Researcher: The target is a helix-turn-helix domain-containing protein from the Bacillus cereus group: MSKPVIKLRKVRIEKGFSQNELAKQAEVSQSHISEIESGIKNVGVEVLIKLATVLGVQITDLIGEEEEEEKDDLAE

The starting antibody Fv, numbered sequentially along each chain, is: VH: QVQLQESGPGLVAPSQSLSITCTVSGFSLSNKDINWVRQPPGKGLEWLGMISNSGYEGYNSALKSRLSISKDNSKSQVFLKMNSLHTDDTARYYCARFGDYTIDYWGQGTTLTVSS VL: DIVLTQSPASLSASVGETVTITCRASGNINDALAWYQQKQGKSPQLLVYYADNLADGVPSRFSGSGSGTQYSLKINSLQPDDFGSYYCQHDLDLPFTFGGGTKLEIK

The two are predicted to dock like this:
Amino acid sequence: MSKPVIKLRKVRIEKGFSQNELAKQAEVSQSHISEIESGIKNVGVEVLIKLATVLGVQITDLIGEEEEEEKDDLAE
Amino acid sequence: QVQLQESGPGLVAPSQSLSITCTVSGFSLSNKDINWVRQPPGKGLEWLGMISNSGYEGYNSALKSRLSISKDNSKSQVFLKMNSLHTDDTARYYCARFGDYTIDYWGQGTTLTVSS
Amino acid sequence: DIVLTQSPASLSASVGETVTITCRASGNINDALAWYQQKQGKSPQLLVYYADNLADGVPSRFSGSGSGTQYSLKINSLQPDDFGSYYCQHDLDLPFTFGGGTKLEIK
Repeated sequence: MSKPVIKLRKVRIEKGFSQNELAKQAEVSQSHISEIESGIKNVGVEVLIKLATVLGVQITDLIGEEEEEEKDDLAE
Repeated sequence: QVQLQESGPGLVAPSQSLSITCTVSGFSLSNKDINWVRQPPGKGLEWLGMISNSGYEGYNSALKSRLSISKDNSKSQVFLKMNSLHTDDTARYYCARFGDYTIDYWGQGTTLTVSS
Repeated sequence: DIVLTQSPASLSASVGETVTITCRASGNINDALAWYQQKQGKSPQLLVYYADNLADGVPSRFSGSGSGTQYSLKINSLQPDDFGSYYCQHDLDLPFTFGGGTKLEIK
């Protein structure tokens, strides 16, 4: 079963933000951002909007599913 | 099956340039980031840089002026270029995939020897 | 740039022993730390991500722990296949960096 995955760290790094700088600009604690990036904590819509706004992306860019890699039993 | 394979020149003279190709299979470069790491003989691992799925580039601070990473998604290839080689650049060079959380798959590496 | 300092640099141990390797970061890396195993002549392989999550296929005798600037890898009941080198790496922010490594040898 695919699980929703927040792609925050990936998008944040691609936009040139440190975790601390994103926290400051989005007015979200750095510990909260760390919890989101590690997959420990669900994210509310209000927080997603703050993060997306600072990063200059849509909230849909921050949401994805854990990508399941195709397993190939024929390769060693 | 996720695979990465590095291909390079093996032996290069000092002051010349290095070009190493990483060919990937089992995943798309439009979905995953690729990192480059080197390891001098008998020494530890040194992160060199990365290129993201979208083309964003990051580099080791000390080596930034000599490094360039690029890719061709349609060929499933990532390229590492390094200019102004020194004998200290002798190492095994790896490409590695950044998965959902961290580097999860490594190539076998290719050896570069910088010698006159 | 975050500097990761691993200790010890080398360690001798016997099969069946429990060992702990540490990784200290020069600044808070908020659990964004991975551990890799590298056997002689082979590529590194992921053991642990985000401080304490085992990668698929890694035996449960491996465990990661820590927070902030201090992290550890513990190997319970060493097996012959566990000897080799171990590296920590942070991936909080660019640039990423590796620790200096710990060589685990058979006593």

Modeller: The complexes are modelled, so every structure and binding outcome is a prediction, not a measurement.

Researcher: Heavy Asp33 pairs with target Lys10 but sits near Glu14, which heavy Ser54 hydrogen-bonds. Light Asp93 contacts target Arg12, Ser18 and Gln19. Is a variant with heavy D33N and S54T plus light D93N worse at binding?

Modeller: Yes, it's predicted to be worse, with no reliable pose. Neutralizing both aspartates removes two salt bridges, a plausible cost. The parent stays.

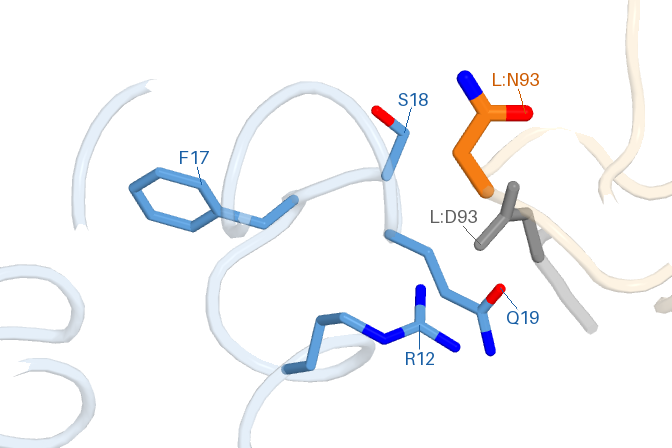
Light D93N near target Arg12, Ser18 and Gln19, with the old side chain gray, the new one orange and target residues blue. Each close-up shows one of several predicted models, with close polar atoms joined by dashes; the text follows the consensus of the predictions, so the two can differ.

Researcher: Light Leu92 rests against target Gln19 and hydrogen-bonds Arg12 through backbone. Does the antibody bind better with light L92N and D93N plus heavy S54M?

Modeller: No, worse in the prediction, and its placement is uncertain. Asn93 again lacks the charge for target Arg12, and methionine poorly replaces a hydroxyl facing Glu14; either could matter.

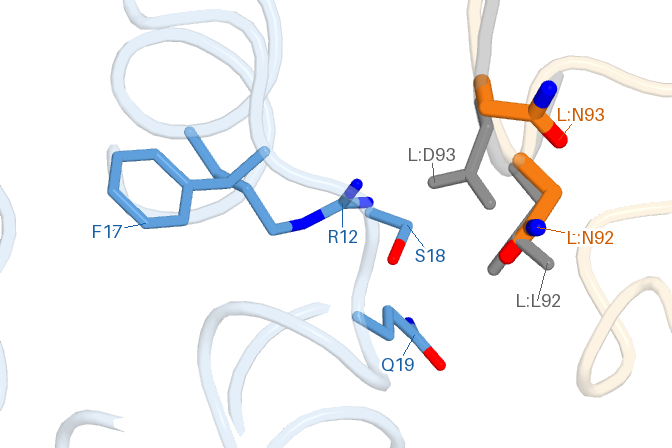
Light L92N and D93N near target Arg12, Ser18 and Gln19.

Researcher: Heavy Ser52 hydrogen-bonds target Glu14, heavy Tyr101 has a backbone hydrogen bond with Arg9, and light Leu94 touches Ile13. Is binding impaired by heavy S52Y and Y101R with light L94I?

Modeller: Yes, the model predicts impairment and settles on no pose. Tyrosine may be too bulky at heavy 52.

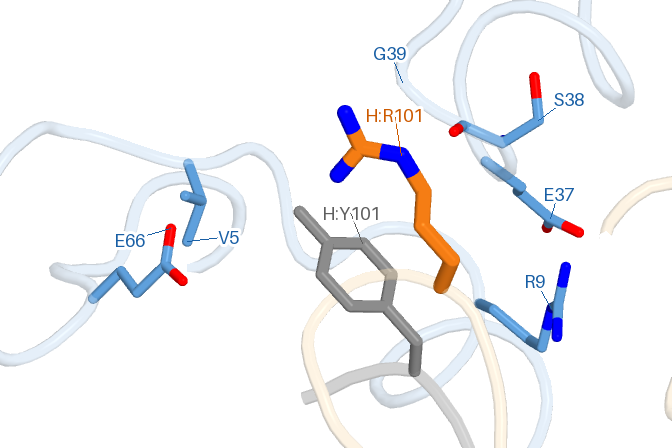
Heavy Y101R with target Arg9, Glu37 and Glu66.

Researcher: Heavy Arg97 has no stable contact, heavy Phe98 lies against target Arg9, and light Asn30 bonds to Gln19 and Ser34. What happens with heavy R97S and F98Q plus light N30L?

Modeller: Predicted binding decreases, without a dependable pose. Losing aromatic packing or altering the base of CDR-H3 might be responsible.

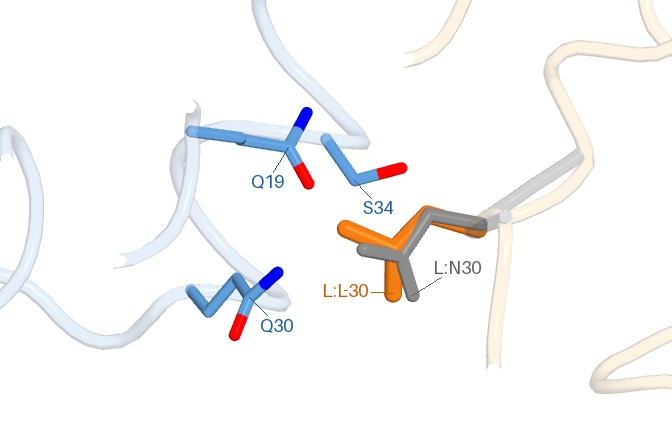
Light N30L, overlaid on the parent's pose, near target Gln19 and Ser34.

Researcher: Heavy Lys32 forms a salt bridge with target Glu67. Would heavy K32Y, with light L92K beside target Gln19, improve our hit?

Modeller: No, it's a predicted setback. Tyrosine cannot keep that salt bridge, but without a trustworthy pose the cause stays open.

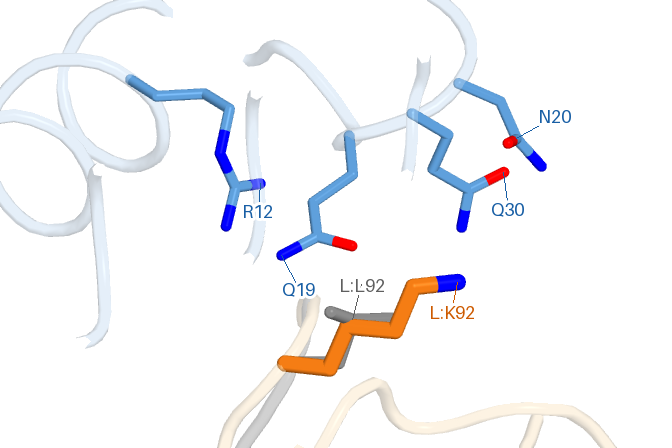
Light L92K near target Arg12 and Gln19.

Researcher: Take heavy Y101K and light L94S, at the contacts with target Arg9 and Ile13. Is that variant worse than the parent?

Modeller: Yes, it's computed to be worse, with no clear pose. Serine probably offers Ile13 too little nonpolar surface.

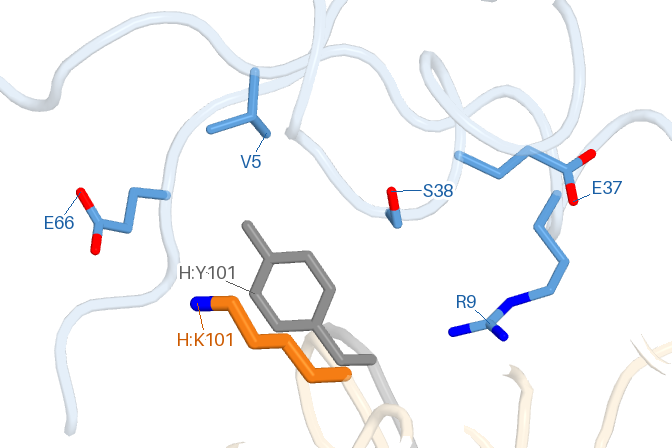
Heavy Y101K with target Arg9, Glu37 and Glu66.

Researcher: Heavy Asp33 lies by target Lys10 and Glu14, heavy Phe98 meets Arg9, and light Asp31 has no stable partner. Is binding better with heavy D33S and F98Y plus light D31N?

Modeller: Yes, predicted binding is better, and this becomes the parent. The pose shifts: heavy Ser33 grazes target Glu14, heavy Tyr98 meets Lys10, and light Asn31 reaches Met1. Heavy Met50 gains Ile13, heavy Asn53 switches from Lys10 to Glu14, and heavy Ser52 now bonds to Glu14's backbone, while heavy Ser54 loses its bond. Relieving repulsion with Glu14 may help, though no mutation is isolated.

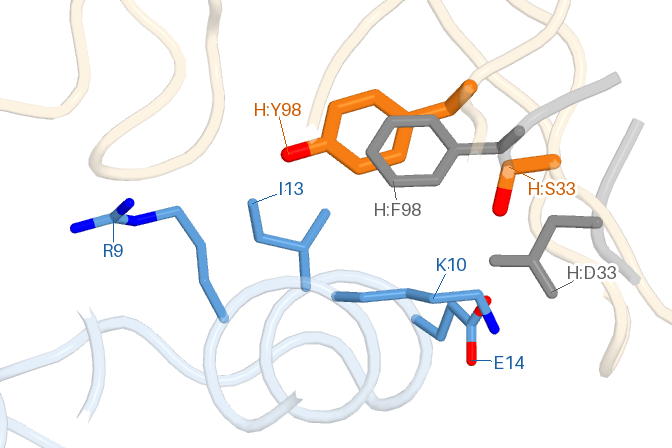
Heavy F98Y and D33S with target Arg9, Lys10, Ile13 and Glu14.

Researcher: In this parent, heavy Asp100 touches target Lys7 and light Asp52 touches Met1. Do heavy D100Y and light D52S impair binding?

Modeller: Yes, severely in the prediction, leaving no credible pose. An acid may suit the neighbourhood of Lys7 better than a bulky ring.

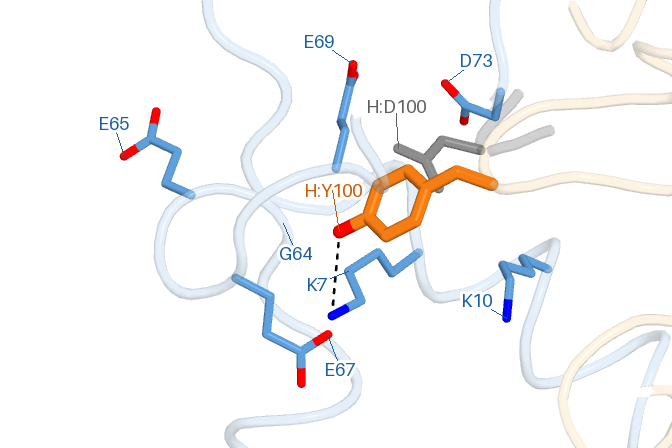
Heavy D100Y near target Lys7 and Lys10.

Researcher: Heavy Asn31 brushes target Lys10 and Glu14, heavy Ser33 brushes Glu14, and light Asn53 skims the target's N-terminus. What happens with heavy N31R and S33L plus light N53Q?

Modeller: Modelled binding decreases. Heavy Arg31 makes a backbone hydrogen bond with target Lys10, heavy Leu33 presses against Lys10 and Glu14, and light Tyr50 gains Glu37 and Ser38. But light Gln53 has no steady partner, and the contacts of heavy Met50 with Ile13, heavy Asn53's bond to Glu14 and light Ala32's packing on Arg9 disappear. Leucine may crowd this polar spot.

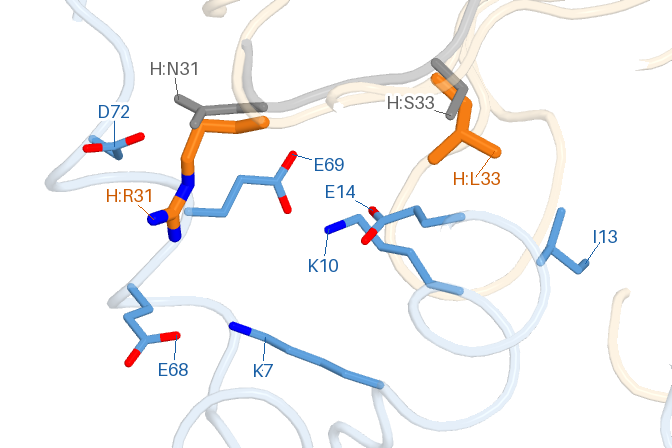
Heavy N31R and S33L near target Lys10, Ile13 and Glu14.

Researcher: Heavy Gly26 grazes target Ala75, heavy Asn53 hydrogen-bonds Glu14, and light Leu94 covers Ile13. Would heavy G26P and N53D with light L94G be an improvement?

Modeller: No, a large predicted setback, with no settled pose. Aspartate would likely repel Glu14, and glycine has no side chain to cover Ile13.

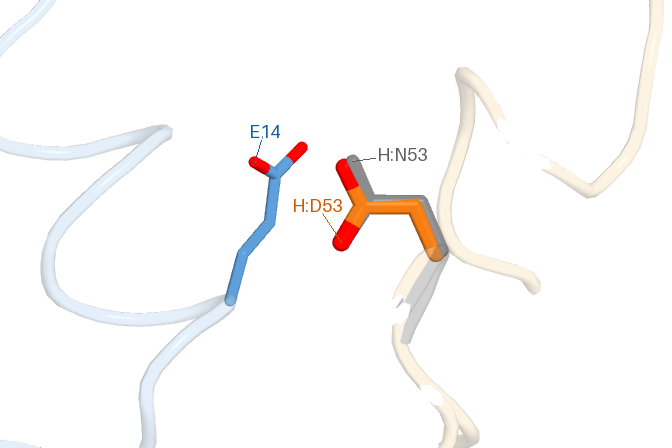
Heavy N53D, overlaid on the parent's pose, beside target Glu14.

Researcher: Heavy Gly26 only skims target Ala75, as light framework Tyr49 does Lys3, and light Asp91 does Arg9 and Ile13. Is heavy G26R with light Y49T and D91T worse?

Modeller: Yes, it's expected to bind worse, and the pose is uncertain. Such faint contacts don't explain the loss.

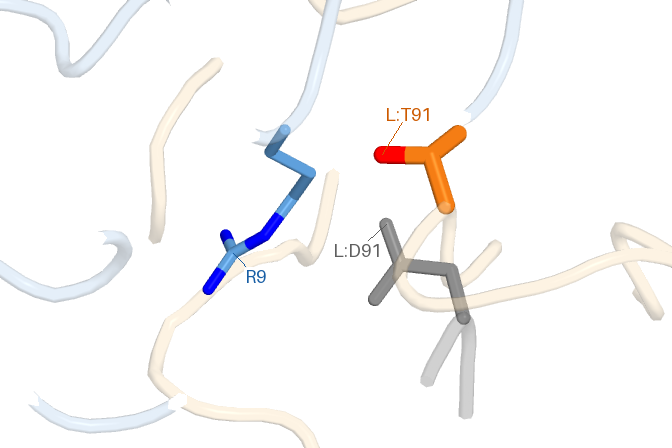
Light D91T beside target Arg9.

Researcher: Light Asn30 bonds to target Gln19 and Ser34, light Ala32 sits against Arg9, and light Asp93 pairs with Arg12. Do light N30Y, A32Q and D93L give better binding?

Modeller: No, far worse by prediction, with no reliable placement. Leucine cannot keep the salt bridge, and the two enlarged CDR-L1 residues may crowd the target.

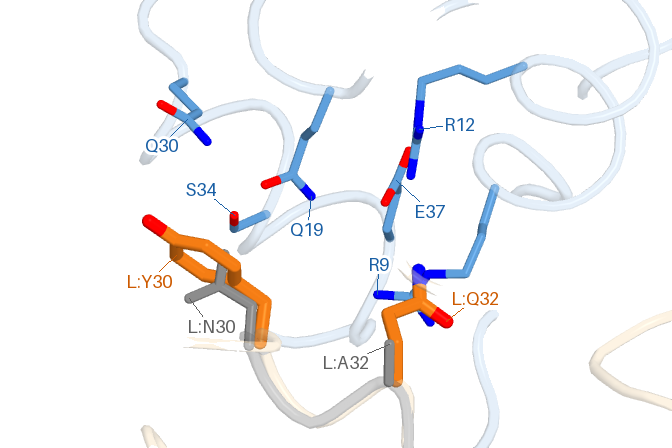
Light N30Y and A32Q, overlaid on the parent's pose, near target Arg9, Gln19 and Ser34.

Researcher: Heavy Ser52 bonds to target Glu14's backbone, while light Ala32 and, faintly, Asp91 touch Arg9. Is binding impaired by heavy S52D with light A32V and D91S?

Modeller: Yes, predicted binding falls sharply and no pose is convincing. This again puts an acid beside Glu14 and enlarges light 32, both plausible liabilities.

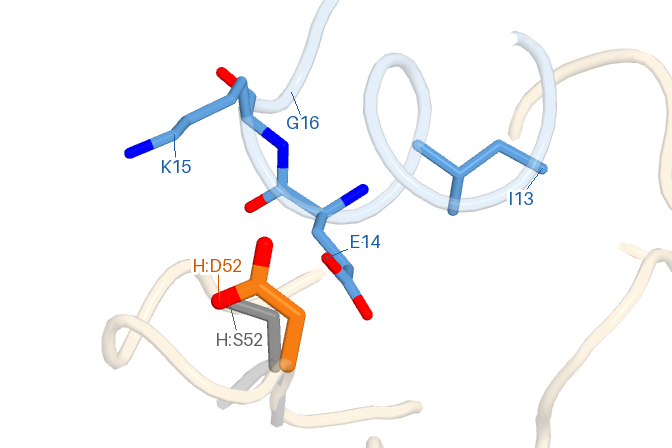
Heavy S52D, overlaid on the parent's pose, near target Ile13 and Glu14.

Researcher: Heavy Ser28 has no stable contact, heavy Asp100 touches target Lys7, and light Tyr50 rests on Pro4 and Arg9. What happens with heavy S28V and D100E plus light Y50V?

Modeller: Predicted binding stays about the same, so the parent remains. In a shifted pose, heavy Val28 meets target Asp72 and Leu74, heavy Glu100 pairs with Lys7, and light Asp91 pairs with Arg9. However, Glu100 also nears target Glu68, and light Val50 hardly reaches Arg9. Gains and losses may cancel.

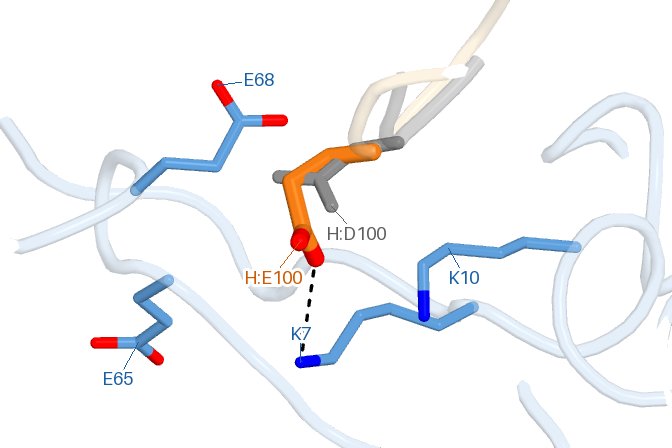
Heavy D100E with target Lys7, Lys10 and Glu68.

Researcher: Heavy Lys32 now only grazes target Lys10, heavy Tyr101 touches Lys3 and Pro4, and light Asn30 bonds to Gln19 and Ser34. Would heavy K32Y and Y101R with light N30G improve our hit?

Modeller: Yes, a large predicted improvement, and it becomes the parent. The pose shifts, with heavy Arg101 pairing with target Glu66 and heavy Tyr32 making no stable contact. Light Gly30 just brushes Ser38, while light Asn31 gains hydrogen bonds with Arg9 and Ser38, and light Tyr50 leaves Pro4 and Arg9. Glycine may let the loop settle closer. Both heavy mutations appeared in losing variants, so context seems to matter.

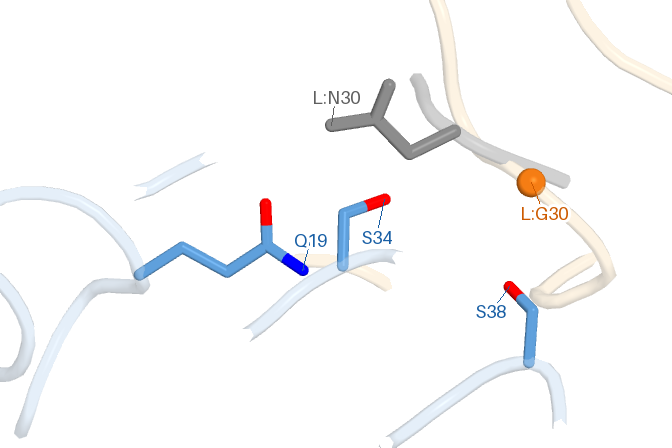
Light N30G near target Gln19, Ser34 and Ser38.

Researcher: Light Asp93 still holds target Arg12, Ser18 and Gln19, and light Phe96 lies against Ile13. Is the light D93G and F96H variant worse?

Modeller: Yes, much worse in the model, with no dependable pose. It probably suffers from losing the salt bridge, nonpolar packing, or both.

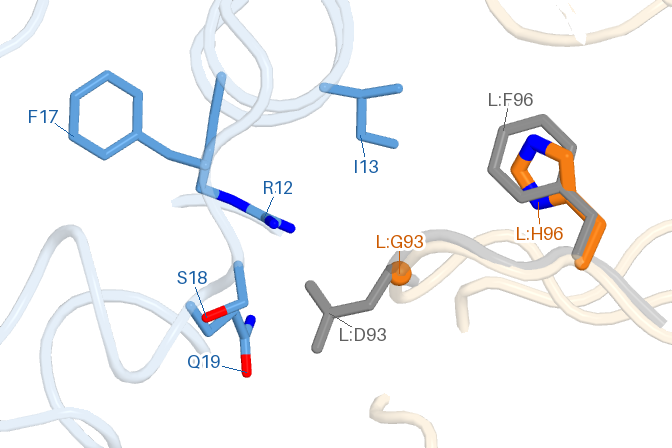
Light D93G and F96H, overlaid on the parent's pose, near target Arg12 and Ile13.

Researcher: Heavy Thr102 has no stable contact, and light Leu92 still meets target Arg12 and Gln19. Is binding better with heavy T102G and light L92K?

Modeller: Yes, it's predicted to be better, and both are kept. Heavy Gly102 stays out of steady contact, while light Lys92 retains the backbone bond and the Gln19 packing. The unchanged contacts don't explain the gain.

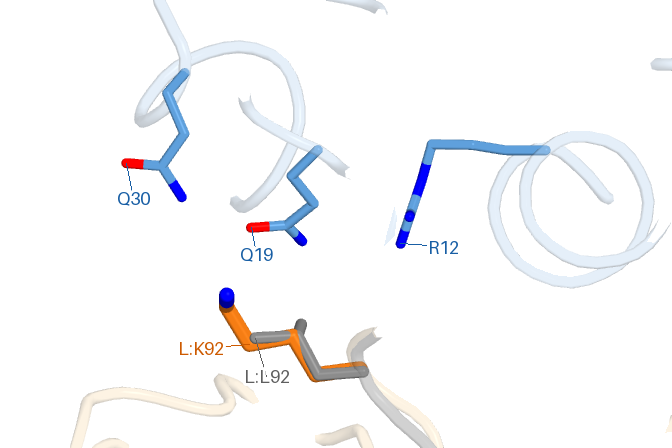
Light L92K with target Arg12, Gln19 and Gln30.

Researcher: Which design is best overall?

Modeller: That one, with a confidently modelled interface and far better predicted binding than the start. It carries heavy K32Y, D33S, F98Y, Y101R and T102G, and light N30G, D31N and L92K: VH: QVQLQESGPGLVAPSQSLSITCTVSGFSLSNYSINWVRQPPGKGLEWLGMISNSGYEGYNSALKSRLSISKDNSKSQVFLKMNSLHTDDTARYYCARYGDRGIDYWGQGTTLTVSS VL: DIVLTQSPASLSASVGETVTITCRASGNIGNALAWYQQKQGKSPQLLVYYADNLADGVPSRFSGSGSGTQYSLKINSLQPDDFGSYYCQHDKDLPFTFGGGTKLEIK

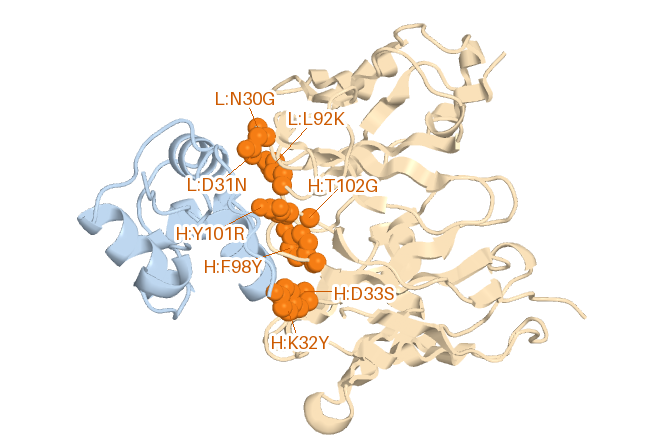
The final complex, target pale blue and binder pale orange, with side chains changed from the start as orange spheres.

Researcher: What does this target want from a binder?

Modeller: The predictions favor small, neutral hydrogen-bonding residues around target Glu14: serines at heavy 33, 52 and 54, and asparagine at heavy 53. Heavy Tyr56 lies alongside, against target Gly16. Target Ile13 takes nonpolar cover from heavy Met50 and light Leu94 and Phe96. Target Arg12 pairs with light Asp93 and has a backbone bond with light 92, whose lysine packs against Gln19. Near target Arg9 and Ser38, the favored light loop has compact Gly30 and Ala32 flanking hydrogen-bonding Asn31.

The predictions argue against acids or bulk beside target Glu14, enlarging light Ala32, and replacing light Asp93 or Leu94. Because the mutations always come in groups, these preferences remain inferences.